Scientist: The target is a zinc-finger domain-containing transcription factor from Halarchaeum, possibly just one domain of it. The site consists mainly of strands, with nearby loops and a helix.

The target sequence is: MRATTVECPRCEATHEFFLQDEERHLRQCPDCDGWFVFAETRTGVERTALDDPATCPVADCEERVDADDLPAHIVATHDGALD

The starting antibody Fv is: VH: DVQLQESGPSLVKPSQTLSLTCSVTGDFDSDEFWSWIRKFPGNRLEYMGYVTPSGKANYNPSLKSRISITRDTSKNQYYLDLNSVTTEDTATYYCANLGGDYWGQGTLVTVSA VL: DIVLTQSPATLSVTPGNSVSLSCRASQSVGKFLHWYQQKSHESPRLLIKYASERVSGIPSRFRGRGRGTRFRLSINSVETEDFGMYFCQQVTVMPLTFGGGTKLEIK

Backbone model:
């Protein structure tokens, strides 16, 4: 578990988030409840507000993801679940 | 094998600074973050903050300028200072690693006149 | 701060029966939720990390599930050593808040 300081792209509040070994991180801001995605880079953190994250349609998952990442999420997390 | 032990006074007067030490022994990862957590009467747990291997600390905003968490790497000791205590700071204080795998036994600190 | 609401506050069960404990977050914590057991006069014991990952040495009768805002800890065939307090903790963002606990007691 590692920690990263991220500024919310909507309300600019600064938060300390904890991460696993993923490249992109979908989070909900504790202050404004807005959704955003961030990724660590060599020079800092890139972040993008999301107005409407997708909900995984696989039964019993219902994970919220960036719509652009939904296919990758399904393959990585639910391989076999599409059977 | 990792062991954590809290030490310090069990009784502190209002307005004083509560100071506790966590001593860590055994085979633990040098990259560990070390935390302080307290349990109030009535079983409410409060996460107080942590210190990183580099000595940076991050605190629960509810404790703001009253709290300091520091370390002495040469002694594998981690310190909690809580300033300006009141009776509402009466609790059992624990040190733990960030992941929650290792906890001290806890020390009851009573704040009373 | 993310508020974790645990229910029920107290759960009475006869050993051998199964139970399910609930933890609800005020906003999404993804899978970043841990479960602890705390018996009287003991330190918390980590049972489940990241919603569903059983810690080494924890009996298989303990199962965690959930994602986002709704989480459950199941204990199949409760044993006498399982009685005590159970806490959830969100570990996505500081402060790493805990739920109010569920007391599991003998019926």

Colleague: All structures and outcomes here are computed, not measured. Binder residues carry HC or LC for heavy or light chain, and target residues have no prefix. Numbering runs sequentially along each chain.

Scientist: What happens with HC L98W + LC V93Y? In CDR-H3, the leucine touches M1 and F18, while the CDR-L3 valine rests against H15, F17 and P30.

Colleague: This mutant ranks far lower than the start, and no reliable complex is predicted. Either aromatic may be too bulky, but their effects can't be separated.

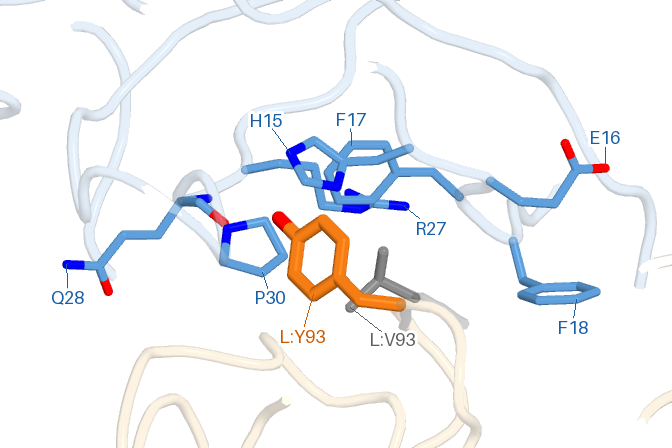
LC V93Y is overlaid on the earlier pose near H15, F17 and P30, with the old side chain gray, the new one orange and target residues blue. The close-ups each come from a single predicted structure, whose polar contacts are dashed; a bond that most other predictions lack is treated as absent in the text.

Scientist: And LC Y50R + LC V91A? The CDR-L2 tyrosine meets M1 and Q20, and the CDR-L3 valine also meets M1.

Colleague: That ranks far lower too, with no dependable placement. Adding charge while removing nonpolar surface probably suits M1 poorly, though neither change is isolated.

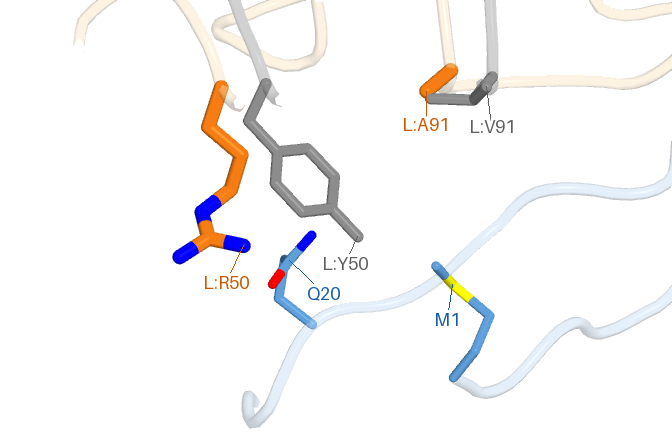
LC Y50R + LC V91A are shown with M1 and Q20.

Scientist: In CDR-L1, LC Q27 touches Q28 and hydrogen-bonds to D33 and the C29 backbone. What does LC Q27N do?

Colleague: It ranks about level, so the start remains the running best. Asparagine makes the same contacts, suggesting that the shorter amide reaches far enough.

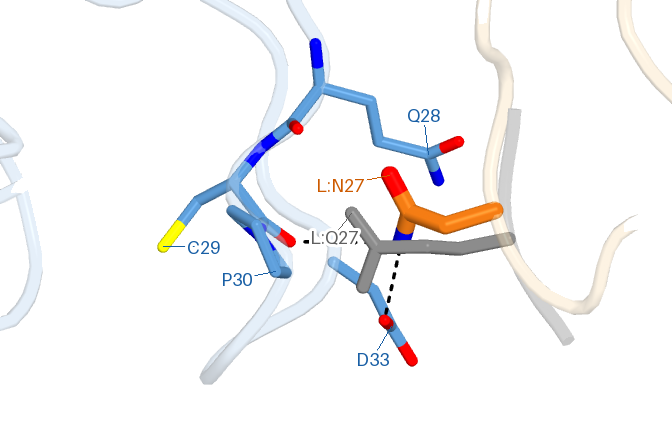
LC Q27N is shown with Q28, C29 and D33.

Scientist: How about LC V93M, replacing the valine against H15, F17 and P30?

Colleague: The mutant falls far lower, and its pose is uncertain. Methionine is also nonpolar, so the difficulty may be its length and flexibility.

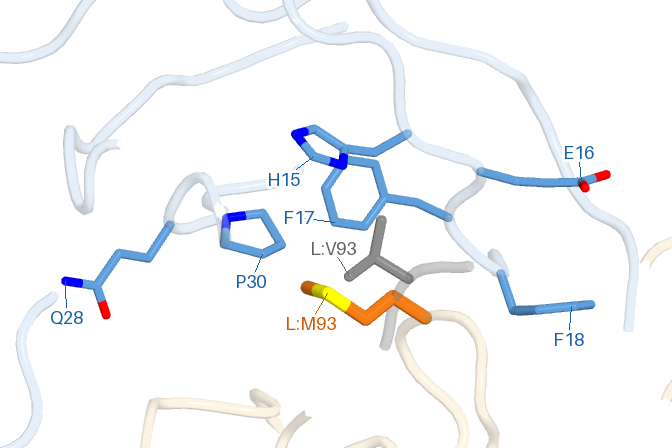
LC V93M appears beside H15, F17 and P30.

Scientist: What of HC L98P, at the leucine touching M1 and F18?

Colleague: It ranks higher and becomes the running best. Proline keeps the F18 contact, and HC F33 now reaches that ring too, while both the proline and LC Y50 lose touch with M1. A compact, rigid residue may let the heavy chain settle around F18.

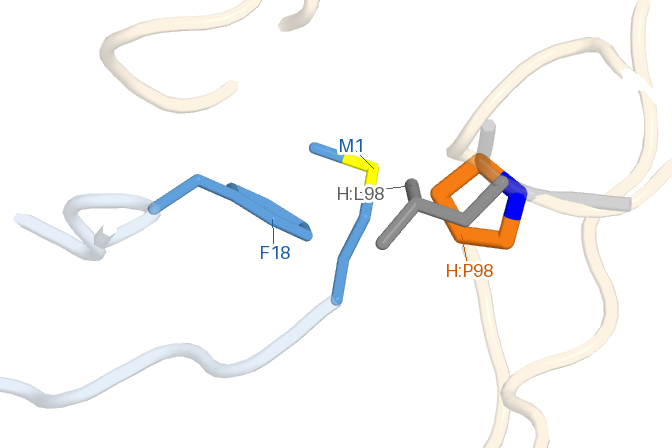
HC L98P is shown with M1 and F18.

Scientist: HC F33, in CDR-H1, now lies against A3 and F18, and LC V93 still meets H15, F17 and P30. How does HC F33W + LC V93S fare?

Colleague: Far lower than the running best, without a trustworthy pose. Tryptophan might crowd F18, serine might give up nonpolar packing, or both.

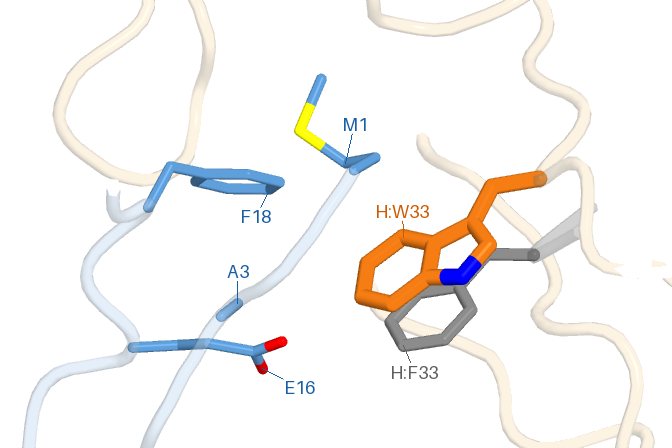
HC F33W appears near A3 and F18.

Scientist: LC L96 in CDR-L3 also touches F18. What about LC L96F?

Colleague: It ranks far lower, and the binder can't be placed reliably. Aromatic rings can pack well together, but the space beside F18 may be too tight for another.

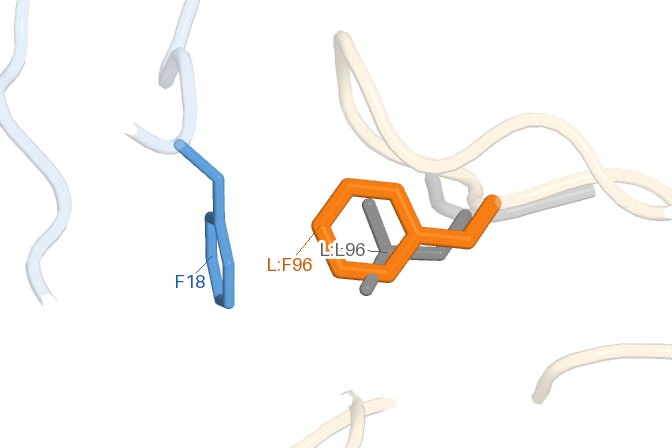
LC L96F is shown beside F18.

Scientist: Consider LC Q27N + LC G30I in CDR-L1. The glutamine contacts Q28, C29, P30 and D33, while the glycine has no consistent partner.

Colleague: The pair ranks higher, and both changes carry forward. Asparagine keeps the hydrogen bonds, and isoleucine reaches R27, W35 and P71. Elsewhere, LC I2 gains P30, LC S28 gains packing against Q28 and framework LC R67 gains A72, while LC F32 loses L19. Since LC Q27N alone is neutral in the starting design, the isoleucine's added nonpolar surface is the likelier cause.

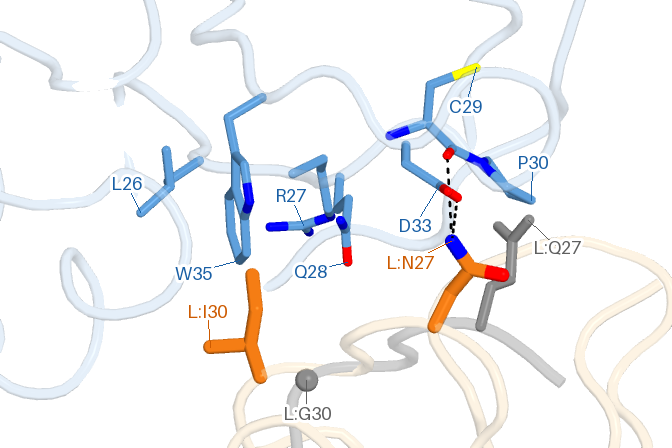
LC Q27N + LC G30I are shown with R27, C29, P30, D33 and W35.

Scientist: In CDR-L3, LC T92 hydrogen-bonds to R27 and pairs backbone to backbone with F18. What comes of LC T92W?

Colleague: A far lower rank, with no convincing complex. Where the backbones approach so closely, an indole probably has no room.

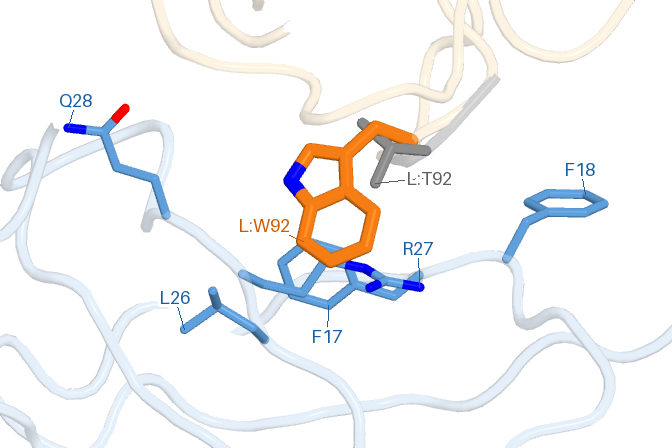
LC T92W is overlaid on the earlier pose near F17, F18 and R27.

Scientist: And HC N58K, where the CDR-H2 asparagine leans on E16?

Colleague: Its rank is essentially unchanged, so it isn't kept. Lysine forms a salt bridge with E16, but HC Y50 loses its hydrogen bond to that glutamate. The gain and loss plausibly cancel.

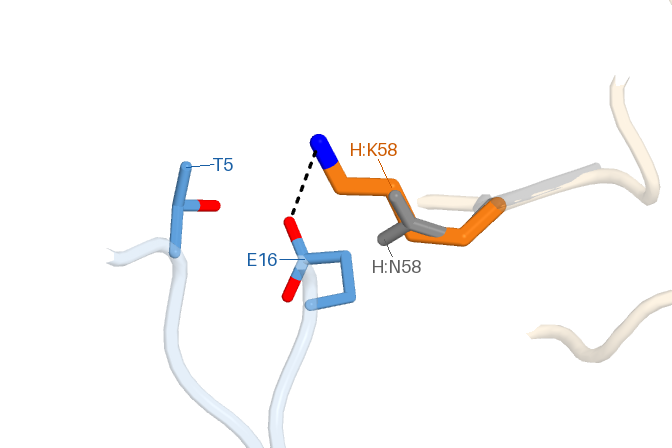
HC N58K is shown with T5 and E16.

Scientist: What about HC D31M + LC V93R? The CDR-H1 aspartate only grazes M1, and the valine sits against H15, F17 and P30.

Colleague: This mutant lands far lower, its placement unresolved. A long, charged arginine may fit the valine's patch badly, although the methionine could contribute.

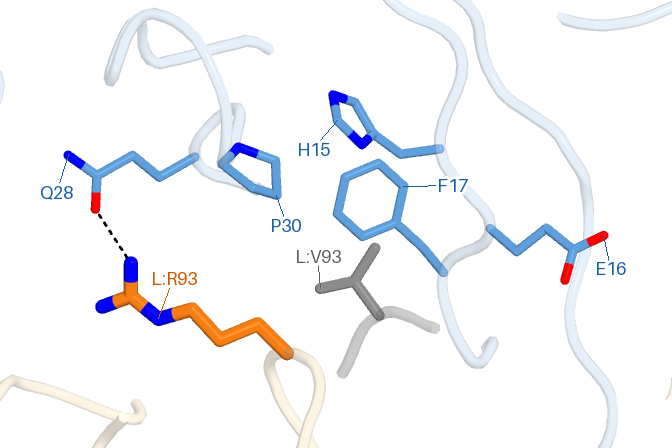
LC V93R appears with H15, F17 and P30.

Scientist: How does LC T92S do, at the threonine that bonds to R27 and the F18 backbone?

Colleague: It ranks higher and joins the running best. Serine keeps both hydrogen bonds, and LC I30 loses its R27 contact, so the contacts don't explain the gain. Dropping a methyl group may ease a tight fit, consistent with the tryptophan result.

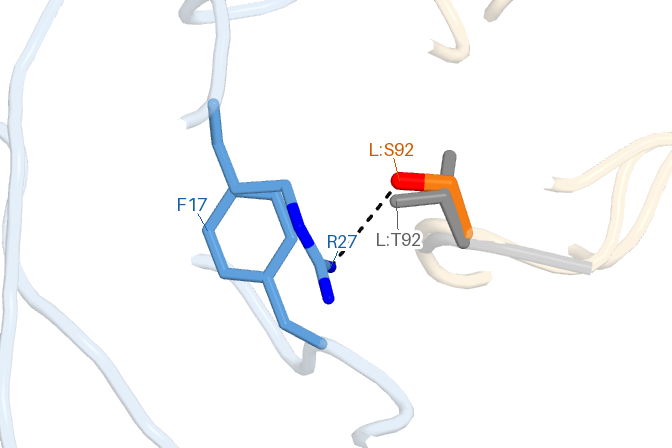
LC T92S is shown with F17 and R27.

Scientist: LC M94 in CDR-L3 lies against E16 and F18 and pairs with the E16 backbone. What does LC M94Y give?

Colleague: A lower rank. Tyrosine retains those contacts and LC I30 picks up P71, but HC N58 loses E16. The rigid ring may fit between its neighbors less easily than flexible methionine.

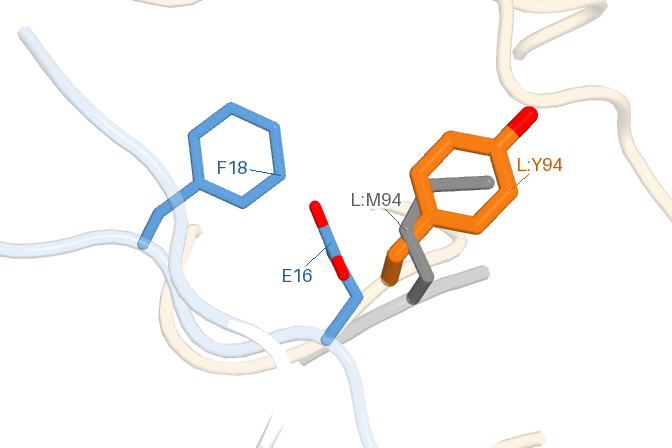
LC M94Y appears beside E16 and F18.

Scientist: And LC S28T? This CDR-L1 serine touches Q28 and W35, and its backbone hydrogen-bonds to Q28.

Colleague: That mutant ranks lower. Threonine keeps the packing but loses the hydrogen bond, and LC N27 loses Q28 and its bond to C29, although LC I30 regains R27. The added branch may nudge the loop out of alignment.

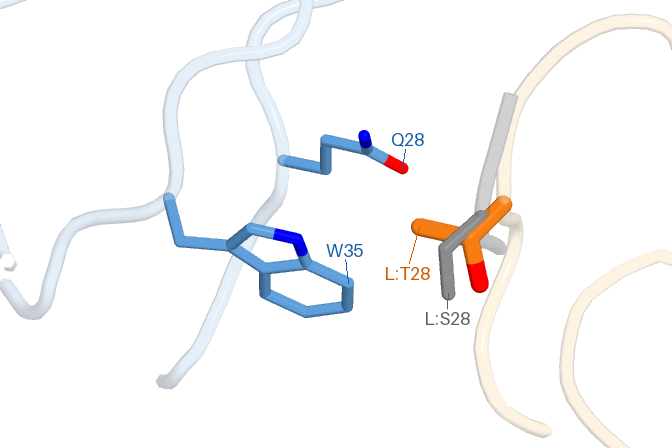
LC S28T is shown with Q28 and W35.

Scientist: What does LC V93M do in the current running best, where valine still meets H15, F17 and P30?

Colleague: It comes out lower. This time a pose is predicted, with methionine touching the same residues. LC N27 gains P30 and LC I30 gains P71, but LC N27 loses Q28 and the C29 hydrogen bond. The longer side chain may displace neighboring CDR-L1.

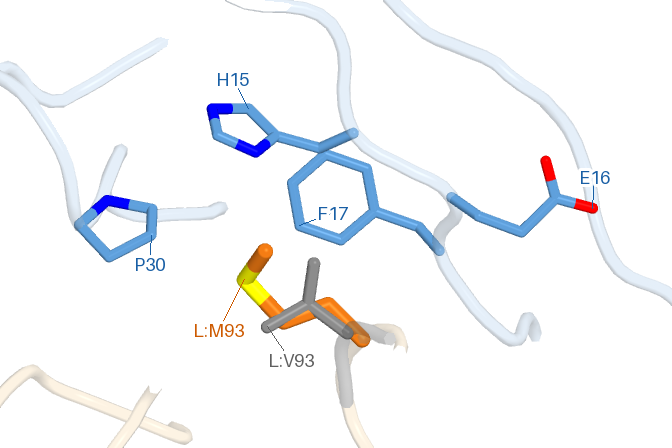
LC V93M is shown with H15, E16, F17 and P30.

Scientist: HC Y50 in CDR-H2 hydrogen-bonds to E16 and rests on F18. What about HC Y50A?

Colleague: It ranks lower. Alanine makes no lasting contact with the target, which suggests that the tyrosine's ring, its hydroxyl or both are useful.

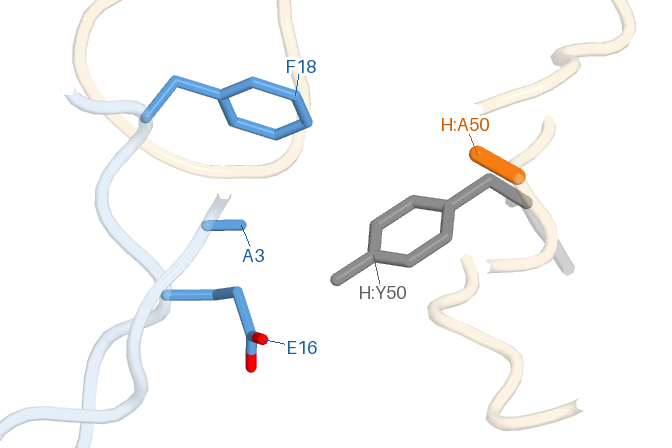
HC Y50A appears with A3, E16 and F18.

Scientist: Which design is best overall?

Colleague: The one carrying HC L98P + LC Q27N + LC G30I + LC T92S, which ranks far higher than the start and has a confidently predicted interface.

Its sequence is: VH: DVQLQESGPSLVKPSQTLSLTCSVTGDFDSDEFWSWIRKFPGNRLEYMGYVTPSGKANYNPSLKSRISITRDTSKNQYYLDLNSVTTEDTATYYCANPGGDYWGQGTLVTVSA VL: DIVLTQSPATLSVTPGNSVSLSCRASNSVIKFLHWYQQKSHESPRLLIKYASERVSGIPSRFRGRGRGTRFRLSINSVETEDFGMYFCQQVSVMPLTFGGGTKLEIK

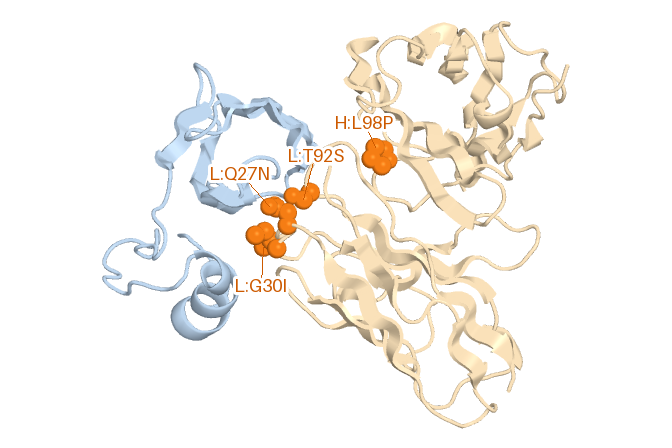
The whole final complex shows the target in pale blue and the binder in pale orange, with side chains that differ from the start as orange spheres.

Scientist: So what does this target want from a binder?

Colleague: The predictions favor a close fit along the strand from H15 to F18. CDR-L3 supplies backbone hydrogen bonds through a small, polar LC S92 and a flexible LC M94, with compact, nonpolar LC V93 between them. F18 is surrounded by HC F33, HC Y50, HC P98, LC M94 and LC L96, and the tyrosine also bonds to E16.

In CDR-L1, they favor an amide at LC 27 for C29 and D33, serine at LC 28 for Q28, and probably a nonpolar side chain at LC 30 against W35.

They disfavor extra bulk at LC 28, 92, 93, 94 and 96, and stripping the ring from HC Y50. Nor do they reward a salt bridge to E16 that comes at the cost of an existing hydrogen bond.